Nanobody recognition of a mannose-binding lectin from Plasmopara halstedii

Target lectin sequence: MKIIFSFLVALPLVKGIYKLPDGMSKCPVVGGPHGKPFDDTTMVQPGQKVESITICYNDRVDGIGMKFTPLSGFSQDPFHGSRKHCNESKLASDEYIIIMEAQTVKDDDHTKISYVRFMTNKKNIIEGGKETEEDDKKASCKAPEKHQLGGFFGRYGEEIDAIGPIWVQMDPIIYEPYHQNPQQVPVSNGQYNQYTQQAPQDSDSSDSIATKSYNY

Starting nanobody (VHH) sequence: QVQLQESGGGLVQAGGSLRLSCAVSGSISSSNILDWYRQAPGKQRELVASLFRGFPPDYADSVKGRFTITRDNAKNTVYLQMNSLKPEDTAVYYCHAKVFSKKGQGRGKEYWGQGTQVTVSS

A model of the two together, with the target as the first chain:
């Protein structure tokens, strides 16, 4: 039956095979295999305005989320984990996060995220949790050029078990008109529409959602 | 309390080299950011080189390949080695630190040195 079974340590998500949308990239996930998966990929968008990041923590990272507004939609604020001891850090209008560091701790047999640290383009630091002295429990990654932190993926339960950044292109993606001249299909009452330029729609396949949870 | 003191500036001919030092007194940790800035007459202060943990040093495009920032933890000193100097490198050079508390939730506290003059003659 299932070969799986277990937890591949680095099974990020499925890896699925589904390719990330244009204008997005991920660093490898950091953390352990427990908890439930989350992935903000379907909510973030190139060109989005990122308004704030929220980190909830004590000696562990209990929860994390971001607030942003897509180009053509309403503000979104996905959040993962528990909302205990939270601090929301607002970004200036010309400020965006370009570096993430995460550190882990092992409690018994469970690896969890103990600390996160972010740096903005203005060299401001946003951080939460408890640092470790062990270098092999730390990982850092940097956004590609012209990208910013847009959201997260990973695993959570009462605390964050695993996390990684989703880097999102700061400029919107503008697609050239794709389909041809409509007159090429001279249907008088039909609809051409099936024909559209394939704008990248969201992916229906990924799903799992990332909905916000409230818990104040 | 952090205090920064630069030294090593001076007059040098184009093509020459200088090494700037920034002595750091006070308690700082690897979480803090240590940079060199410069300000030429009539211009705004600009970032030259930056150390940030977990990554290689970062440099302004105009100095990449010619300048090197390093830190000597035993001497609590940050250096800027400047090679192949050009007249446009003439400026006052400032050591800068952003110091964050371990539970800090804000923007960090900035500290500046007094500056050291570098003059590159053609």
């Amino acid at each position: 039956m299932k070969i799986i079974f277990s937890f591949l340590v680095a099974l990020p998500l499925v890896k699925g095979i589904y390719k990330l949308p244009d204008g997005m990239s991920k660093c490898p996930v950091v953390g352990g295999p427990h908890g439930k998966p989350f992935d903000d990929t379907t909510m973030v968008q190139p060109g989005q305005k990122v308004e704030s990041i929220t980190i909830c923590y004590n000696d562990r990272v209990d929860g994390i989320g971001m607030k942003f507004t897509p180009l053509s939609g309403f503000s979104q604020d996905p959040f993962h984990g528990s909302r205990k001891h939270c601090n929301e850090s607002k970004l200036a209008s010309d400020e965006y996060i370009i570096i993430m560091e995460a550190q882990t701790v092992k409690d018994d047999d469970h690896t969890k995220i103990s600390y996160v640290r972010f740096m903005t383009n203005k060299k401001n630091i946003i951080e939460g949790g408890k640092e470790t002295e062990e270098d092999d429990k730390k990982a850092s990654c940097k956004a590609p050029e012209k990208h910013q932190l847009g959201g997260f993926f990973g695993r959570y339960g009462e605390e964050i078990d695993a996390i990684g950044p989703i880097w999102v292109q700061m400029d919107p993606i503008i697609y050239e008109p794709y389909h041809q001249n409509p007159q090429q299909v001279p249907v008088s009452n039909g609809q051409y529409n099936q024909y559209t330029q394939q704008a990248p729609q969201d992916s229906d396949s990924s799903d799992s959602i990332a909905t916000k949870s409230y818990n104040y | 309390q952090v205090q920064l003191q630069e030294s090593g500036g001076g007059l040098v001919q184009a093509g020459g080299s200088l090494r700037l030092s920034c002595a750091v007194s006070g308690s700082i940790s690897s979480s803090n950011i240590l940079d060199w800035y410069r300000q030429a007459p009539g211009k705004q202060r600009e970032l030259v080189a930056s150390l940030f943990r977990g990554f290689p040093p970062d440099y302004a495009d105009s100095v990449k390949g010619r300048f090197t920032i390093t830190r000597d933890n035993a001497k609590n000193t940050v250096y800027l080695q400047m090679n192949s100097l050009k007249p446009e490198d003439t400026a006052v050079y400032y050591c800068h630190a952003k110091v964050f508390s371990k539970k800090g939730q804000g923007r960090g506290k900035e500290y500046w040195g007094q500056g050291t003059q570098v003059t590159v003659s053609s």

The site lies mainly on the lectin's β-strands, where hydrophobic Ile99, Met119 and Ile125 sit among charged residues, including Glu101, Arg117, Lys123, Glu127 and Lys142. The starting nanobody meets it with all three binding loops, CDR1, CDR2 and CDR3. Numbering runs sequentially along each chain and follows no antibody scheme. All structures and binding effects described here are predicted, not measured. Each variant is made from, and compared with, the current lead, meaning the best design so far; replacements always refer to the nanobody.

1. K102S shortens a CDR3 lysine that only grazes target Glu127. The variant ranks about the same, and the starting design remains the lead. Ser102 has no stable partner, although binder Ser31 gains a hydrogen bond to target Glu127 and binder Phe100 now rests against target Asn124. The lysine's charge appears to contribute little.

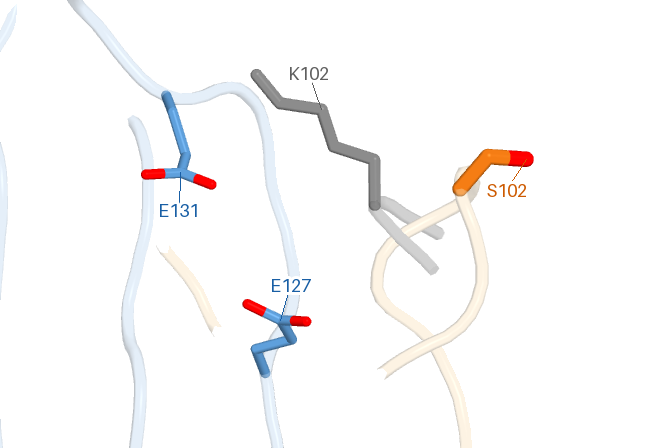
K102S near target Glu127 and Glu131, with the old side chain gray, the new one orange and target residues blue. Dashes in these pictures mark polar contacts in a single prediction; the text follows the consensus of the predictions, so the two can differ.

2. G54R places a long, charged side chain on a CDR2 glycine that lightly contacts target Ser140. It ranks worse and is dropped. Arg54 cannot be placed reliably, so contacts offer no explanation; the loop may need glycine's small size or backbone freedom.

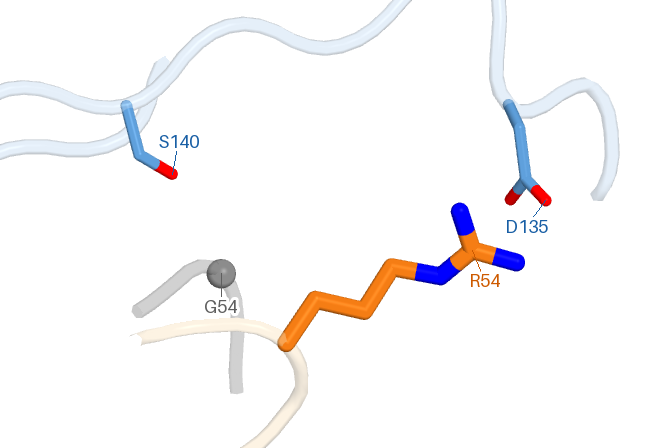
G54R laid onto the earlier design's pose, beside target Asp135 and Ser140.

3. D58E+K103R+Q105N changes three residues with marginal contacts: CDR2 Asp58 near target Lys123 and Lys142, CDR3 Lys103 near target Tyr57, and CDR3 Gln105 near target Asn87 and Ser89. The combination ranks better and becomes the current lead. Glu58 forms a salt bridge with Lys142, Arg103 lies against Tyr57 and hydrogen-bonds to it, and Asn105 makes no lasting contact. Binder Phe100 also gains packing against target Asn124. The longer reach of glutamate and the broad guanidinium group of arginine may both help, but their effects are not separated.

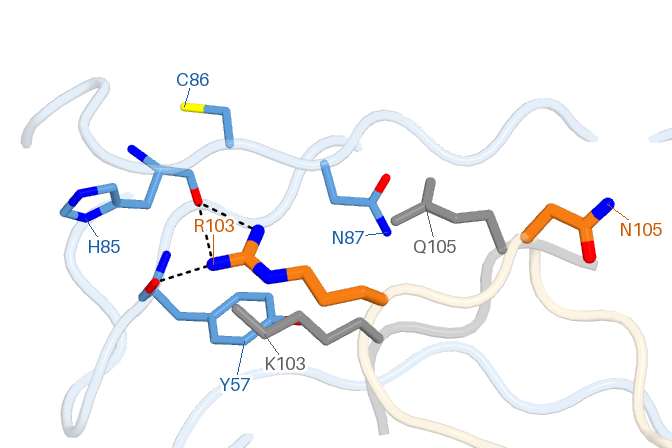
K103R and Q105N near target Tyr57 and Asn87, with the old binder laid onto the new pose.

4. R53K alters a CDR2 arginine that forms salt bridges with target Glu101 and Glu131 and, despite their like charges, packs against target Arg117. The ranking is essentially unchanged, so Arg53 stays. Lys53 preserves a backbone hydrogen bond to Arg117 but loses both bridges and approaches positively charged target Lys138. A backbone bond between binder Gly106 and target Ile125 also disappears. The contacts do not explain why these losses cost so little.

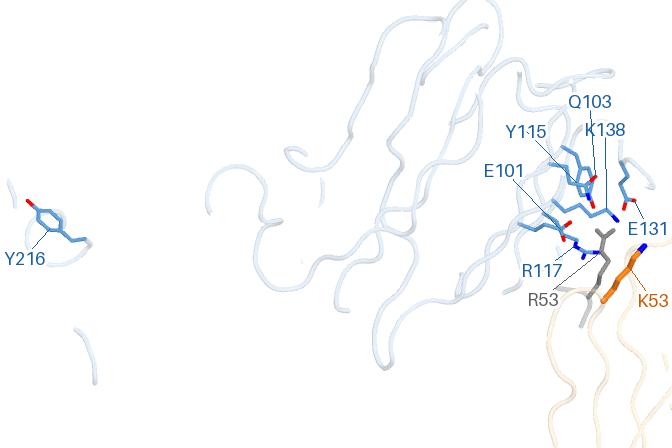
R53K among target Glu101, Arg117, Glu131 and Lys138.

5. I33Y puts an aromatic ring in place of the CDR1 isoleucine resting against target Lys123. This variant ranks far worse and is discarded. The placement of Tyr33 is uncertain, but a plausible inference is that the space suits a compact aliphatic group and cannot accommodate tyrosine.

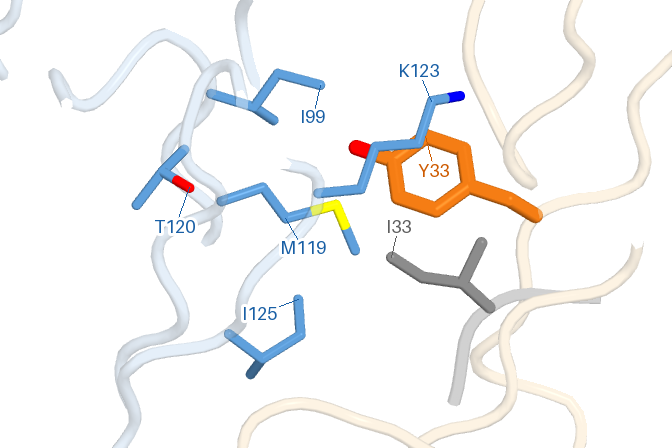
I33Y beside target Met119, Lys123 and Ile125.

6. S31N+R53K+F55Q combines the lysine replacement at position 53 with changes to CDR1 Ser31, which hydrogen-bonds to target Glu127, and CDR2 Phe55, which covers target Ile99, Ser140, Cys141 and Lys142. The result ranks worse and is not kept. None of the new residues has a dependable modelled position. Since R53K alone changes little, suspicion falls on polar glutamine at a hydrophobic contact, though Asn31 may share responsibility.

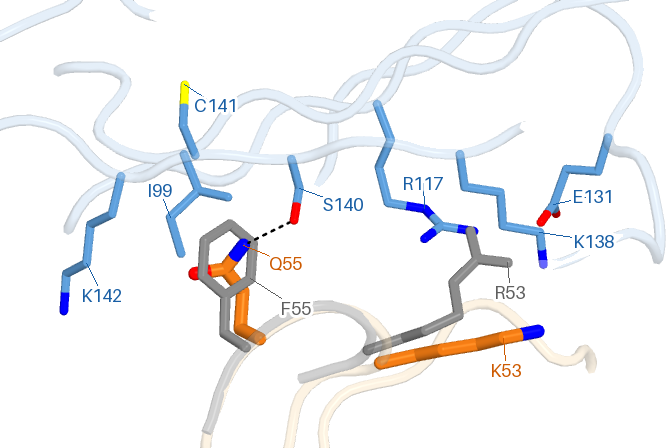
R53K and F55Q with target Ile99, Arg117, Glu131 and Lys142.

7. D35N+G54H+G108N neutralizes binder Asp35, the salt-bridge partner of target Lys123, and enlarges Gly54 and CDR3 Gly108, which skim target Ser140 and Asn124, respectively. It ranks far worse, leaving the lead in place. No trustworthy geometry emerges for the new residues. Lost charge pairing, crowding and reduced loop flexibility are all possible causes.

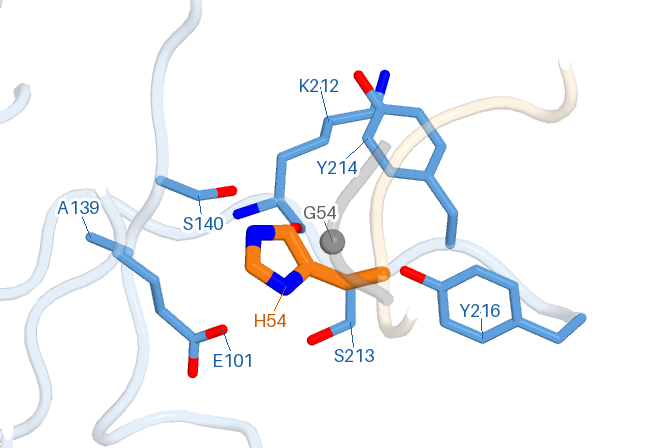
G54H laid onto the earlier design's pose, near target Glu101, Ala139 and Ser140.

8. F55L substitutes a smaller hydrophobic side chain for the ring lying across target Ile99 and Ser140 through Lys142. Ranking better, it takes over as the current lead. Leu55 retains Ile99, Ser140 and Cys141 while the nanobody shifts: binder Glu58 now packs against target Lys142, and binder Phe52 releases target Arg117 and Ile125. Aromaticity is evidently unnecessary here, and leucine may let CDR2 settle more favorably.

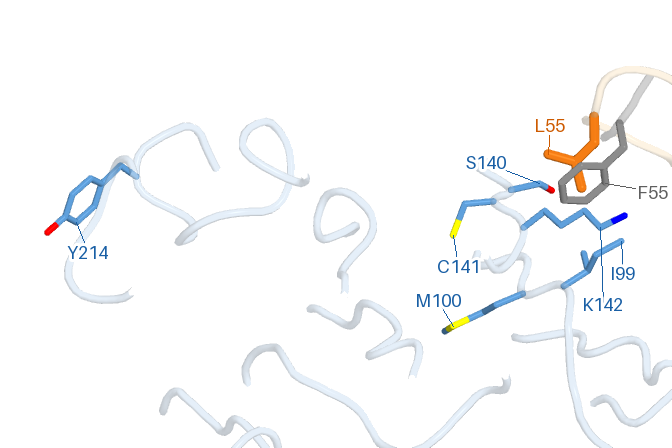
F55L beside target Ile99, Ser140, Cys141 and Lys142.

9. K98Y replaces a CDR3 lysine that hydrogen-bonds to target Asn124 and the backbone of target Lys122. The variant ranks far worse and is set aside. Tyr98 has no reliable placement. With its present neighbors, the ring probably cannot make up for the bonds supplied by the flexible lysine.

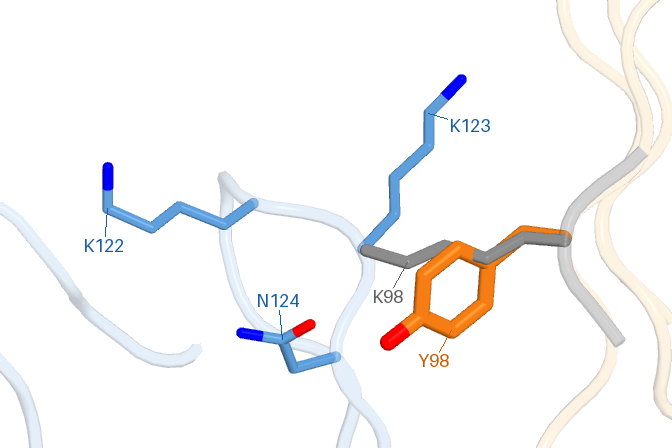
K98Y laid onto the earlier design's pose, with target Lys122, Lys123 and Asn124.

10. I33P+S50F+G104M involves all three loops. Ile33 packs against target Met119 and Lys123, Ser50 hydrogen-bonds to that lysine, and Gly104 brushes target Ile125 and Glu127. Together the replacements rank worse and are not retained. In a shifted pose, Pro33 scarcely reaches Met119 and Lys123, Phe50 packs against both, and Met104 contacts target Ile55, Tyr57, Asn87 and Glu127. Binder Tyr37 bonds to Lys123, and binder Phe52 regains target Arg117 and Ile125. Weaker packing at position 33 or altered loop geometry may outweigh these additions.

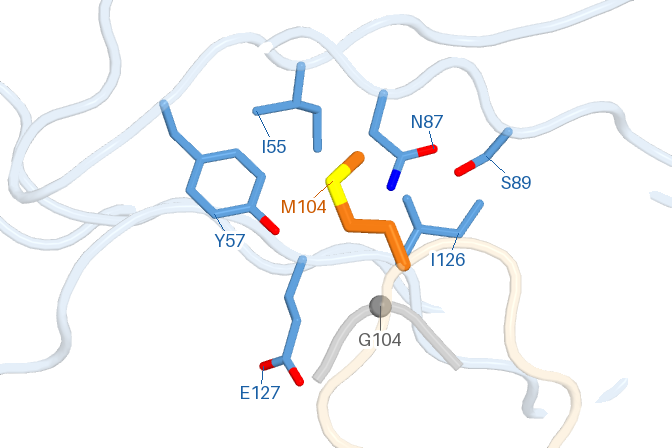
G104M with target Ile55, Tyr57, Asn87 and Glu127.

11. F52Y+G54N+L55V is confined to CDR2, where Phe52 contacts target Ile99 and Met119, Gly54 lies near target Ser140, and Leu55 covers target Ile99, Ser140 and Cys141. The variant ranks worse, and the lead stands. Tyr52 adds packing with target Ile125 and a hydrogen bond to target Arg117, but Asn54 finds no consistent partner and Val55 reaches only Ile99. Binder Glu58 loses its packing against target Lys142, while binder Arg53 nears target Lys138. Valine may be too short, and losing Gly54 may also hurt, as variant 2 suggests.

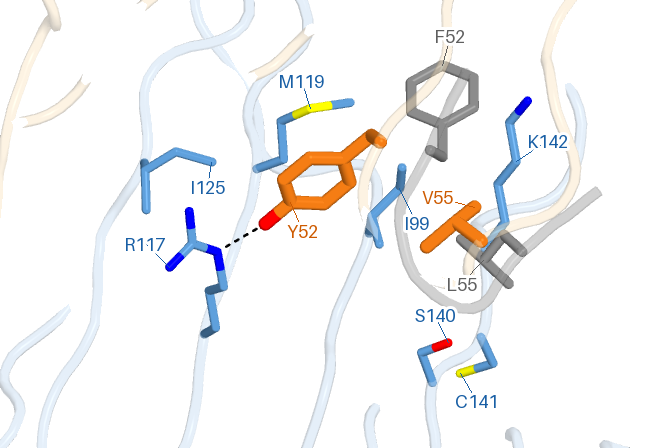
F52Y and L55V near target Ile99, Arg117, Met119 and Ser140.

12. S50Y+E58S+F100W+G104R changes Ser50, bonded to target Lys123; Glu58, paired with target Lys142; Phe100, against target Asn124 and Ile125; and Gly104, close to target Ile125 and Glu127. This set ranks far worse and is abandoned. Tyr50 packs against target Met119 and Lys123, and both it and Ser58 hydrogen-bond to Lys142. Trp100 keeps the same partners, Arg104 holds none, and binder Asp61 approaches the like charge of target Glu145. The lost salt bridge and the added bulk are both plausible liabilities.

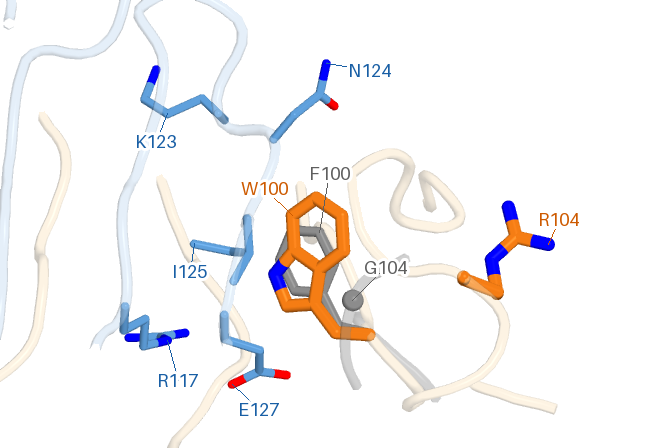
F100W and G104R near target Asn124, Ile125 and Glu127.

13. F100Q+K102G+R107K revises CDR3, where Phe100 rests on target Asn124 and Ile125, and Lys102 and Arg107 make only glancing contact with target Glu127 and Asn124, respectively. The variant ranks better and is adopted as the current lead. Gln100 still packs against Ile125, Gly102 has no persistent contact, and Lys107 remains peripheral. The backbones of binder Gly106 and Gly108 gain hydrogen bonds to Asn124, suggesting that the replacements collectively let the loop lie closer along the target strand.

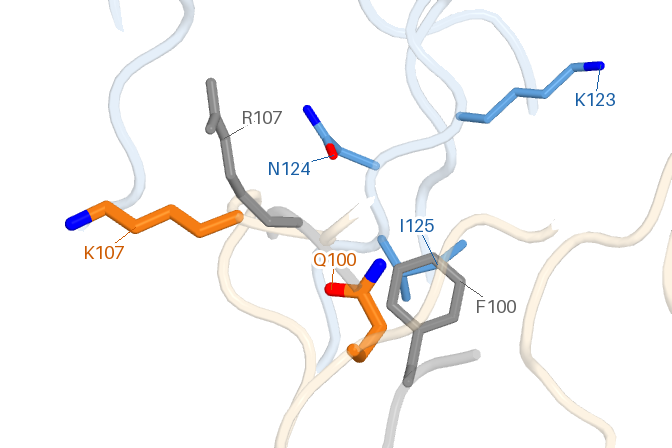
F100Q and R107K beside target Lys123, Asn124 and Ile125.

14. Q100L+R103Y+G104H+N105M alters the same loop. In the lead, Gln100 touches target Ile125, Arg103 packs against target Glu127 and bonds to the backbone of target Gly129, and Gly104 and Asn105 pair backbone to backbone with Glu127 and Ile125, respectively. The variant ranks far worse and goes no further. Leu100 retains Ile125 and His104 packs against Glu127, but Tyr103 and Met105 make only faint contacts. The backbone pairing disappears, as do the bonds from binder Gly106 and Gly108 to target Asn124 and from binder Ser50 to target Lys123. The new side chains probably disturb the loop's alignment with the strand.

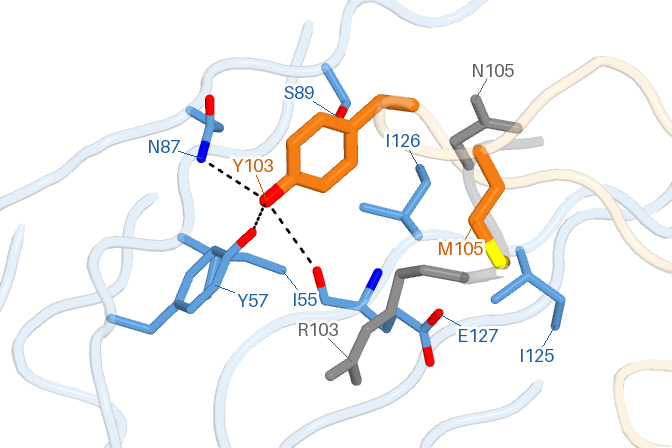
R103Y and N105M near target Tyr57, Ile125 and Glu127, with the old binder laid onto the new pose.

15. N32I+F52Y+K98Y+G108L replaces CDR1 Asn32, which has no regular partner; Phe52, on target Ile99 and Met119; Lys98, which engages target Lys122 through Asn124; and Gly108, whose backbone bonds to Asn124. The combination ranks better and becomes the current lead. The pose moves, with Ile32 against target Arg117, Tyr52 still on Ile99 and Met119, and Tyr98 against target Lys123. Leu108 packs against Lys123 and target Ile125 and pairs with the Lys123 backbone. Binder Gln100 gains hydrogen bonds to target Arg117 and Glu127. Meanwhile, binder Asp35 and Ser50 lose their polar links to Lys123, binder Ser31 loses a backbone bond to Arg117, and binder Arg53 nears target Lys138. Packing around Lys123 may compensate for the lost bonds, which could explain why K98Y is tolerated here but not in variant 9. No single replacement can be credited.

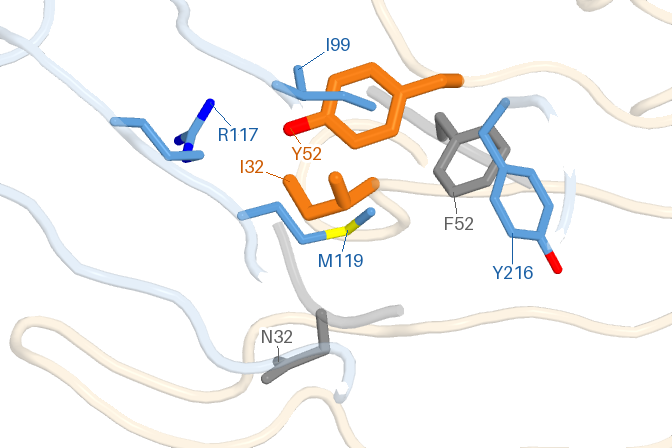
F52Y and N32I with target Ile99, Arg117 and Met119.

16. Y98H exchanges the tyrosine lying against target Lys123 for a smaller ring. The two designs rank about level, and Tyr98 is retained. His98 packs against the same lysine, suggesting that either ring suffices in this setting.

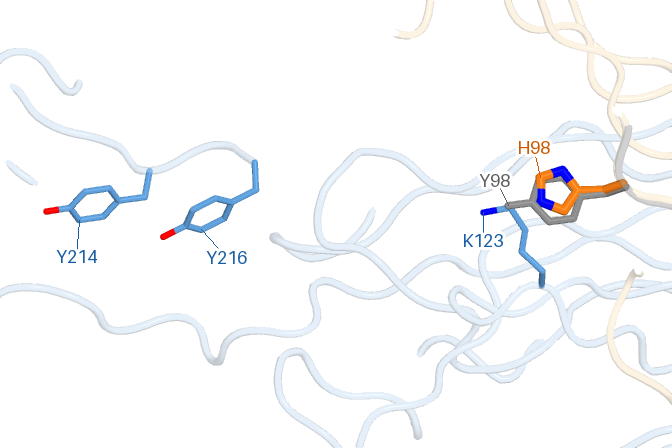
Y98H beside target Lys123.

The best design overall is variant 15, which ranks far better than the start and has a confidently predicted interface. It carries N32I+F52Y+F55L+D58E+K98Y+F100Q+K102G+K103R+Q105N+R107K+G108L.

Final nanobody sequence: QVQLQESGGGLVQAGGSLRLSCAVSGSISSSIILDWYRQAPGKQRELVASLYRGLPPEYADSVKGRFTITRDNAKNTVYLQMNSLKPEDTAVYYCHAYVQSGRGNGKLKEYWGQGTQVTVSS

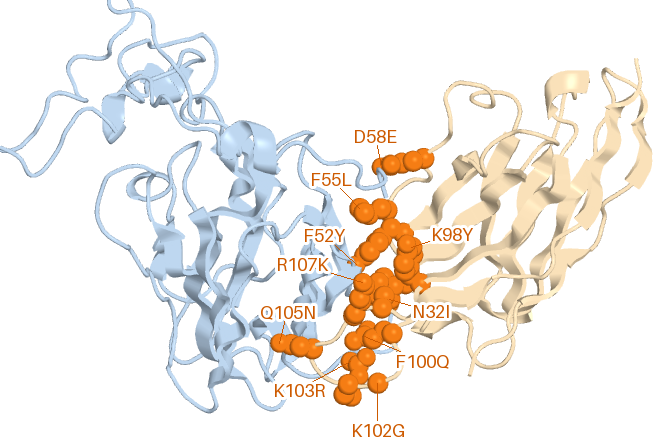
The whole final complex, with the target pale blue, the binder pale orange and side chains that differ from the start shown as orange spheres.

Against this lectin, the predictions favor hydrophobic side chains of suitable size at the center of the site. Binder Ile33 and an aromatic residue at 52 cover target Met119, while leucine at 55 is preferred to phenylalanine over target Ile99. Binder Ile32 rests against target Arg117, and Leu108 and a ring at 98 pack against target Lys123, although tyrosine at 98 is tolerated only with accompanying replacements. Around this center, binder Glu58 pairs with target Lys142, Arg53 with target Glu101 and Glu131, and Arg103 with target Glu127 and Glu131; lysine serves about as well at 53 where tested alone. Binder Gln100 bridges target Arg117 and Glu127, and CDR3 follows the target strand through backbone hydrogen bonds from Gly104, Gly106 and Leu108.

The predictions disfavor tyrosine at binder position 33 and arginine in place of Gly54. Less certainly, because the evidence comes from combined replacements, they also disfavor other side chains at 54, proline at 33, aromatic residues at 50, a polar or shorter residue at 55, loss of the acid at 58, and bulk at 104. Additional contacts alone do not ensure better predicted binding, and the favored designs are those whose side chains fit while preserving the CDR3 backbone's bonds to the target.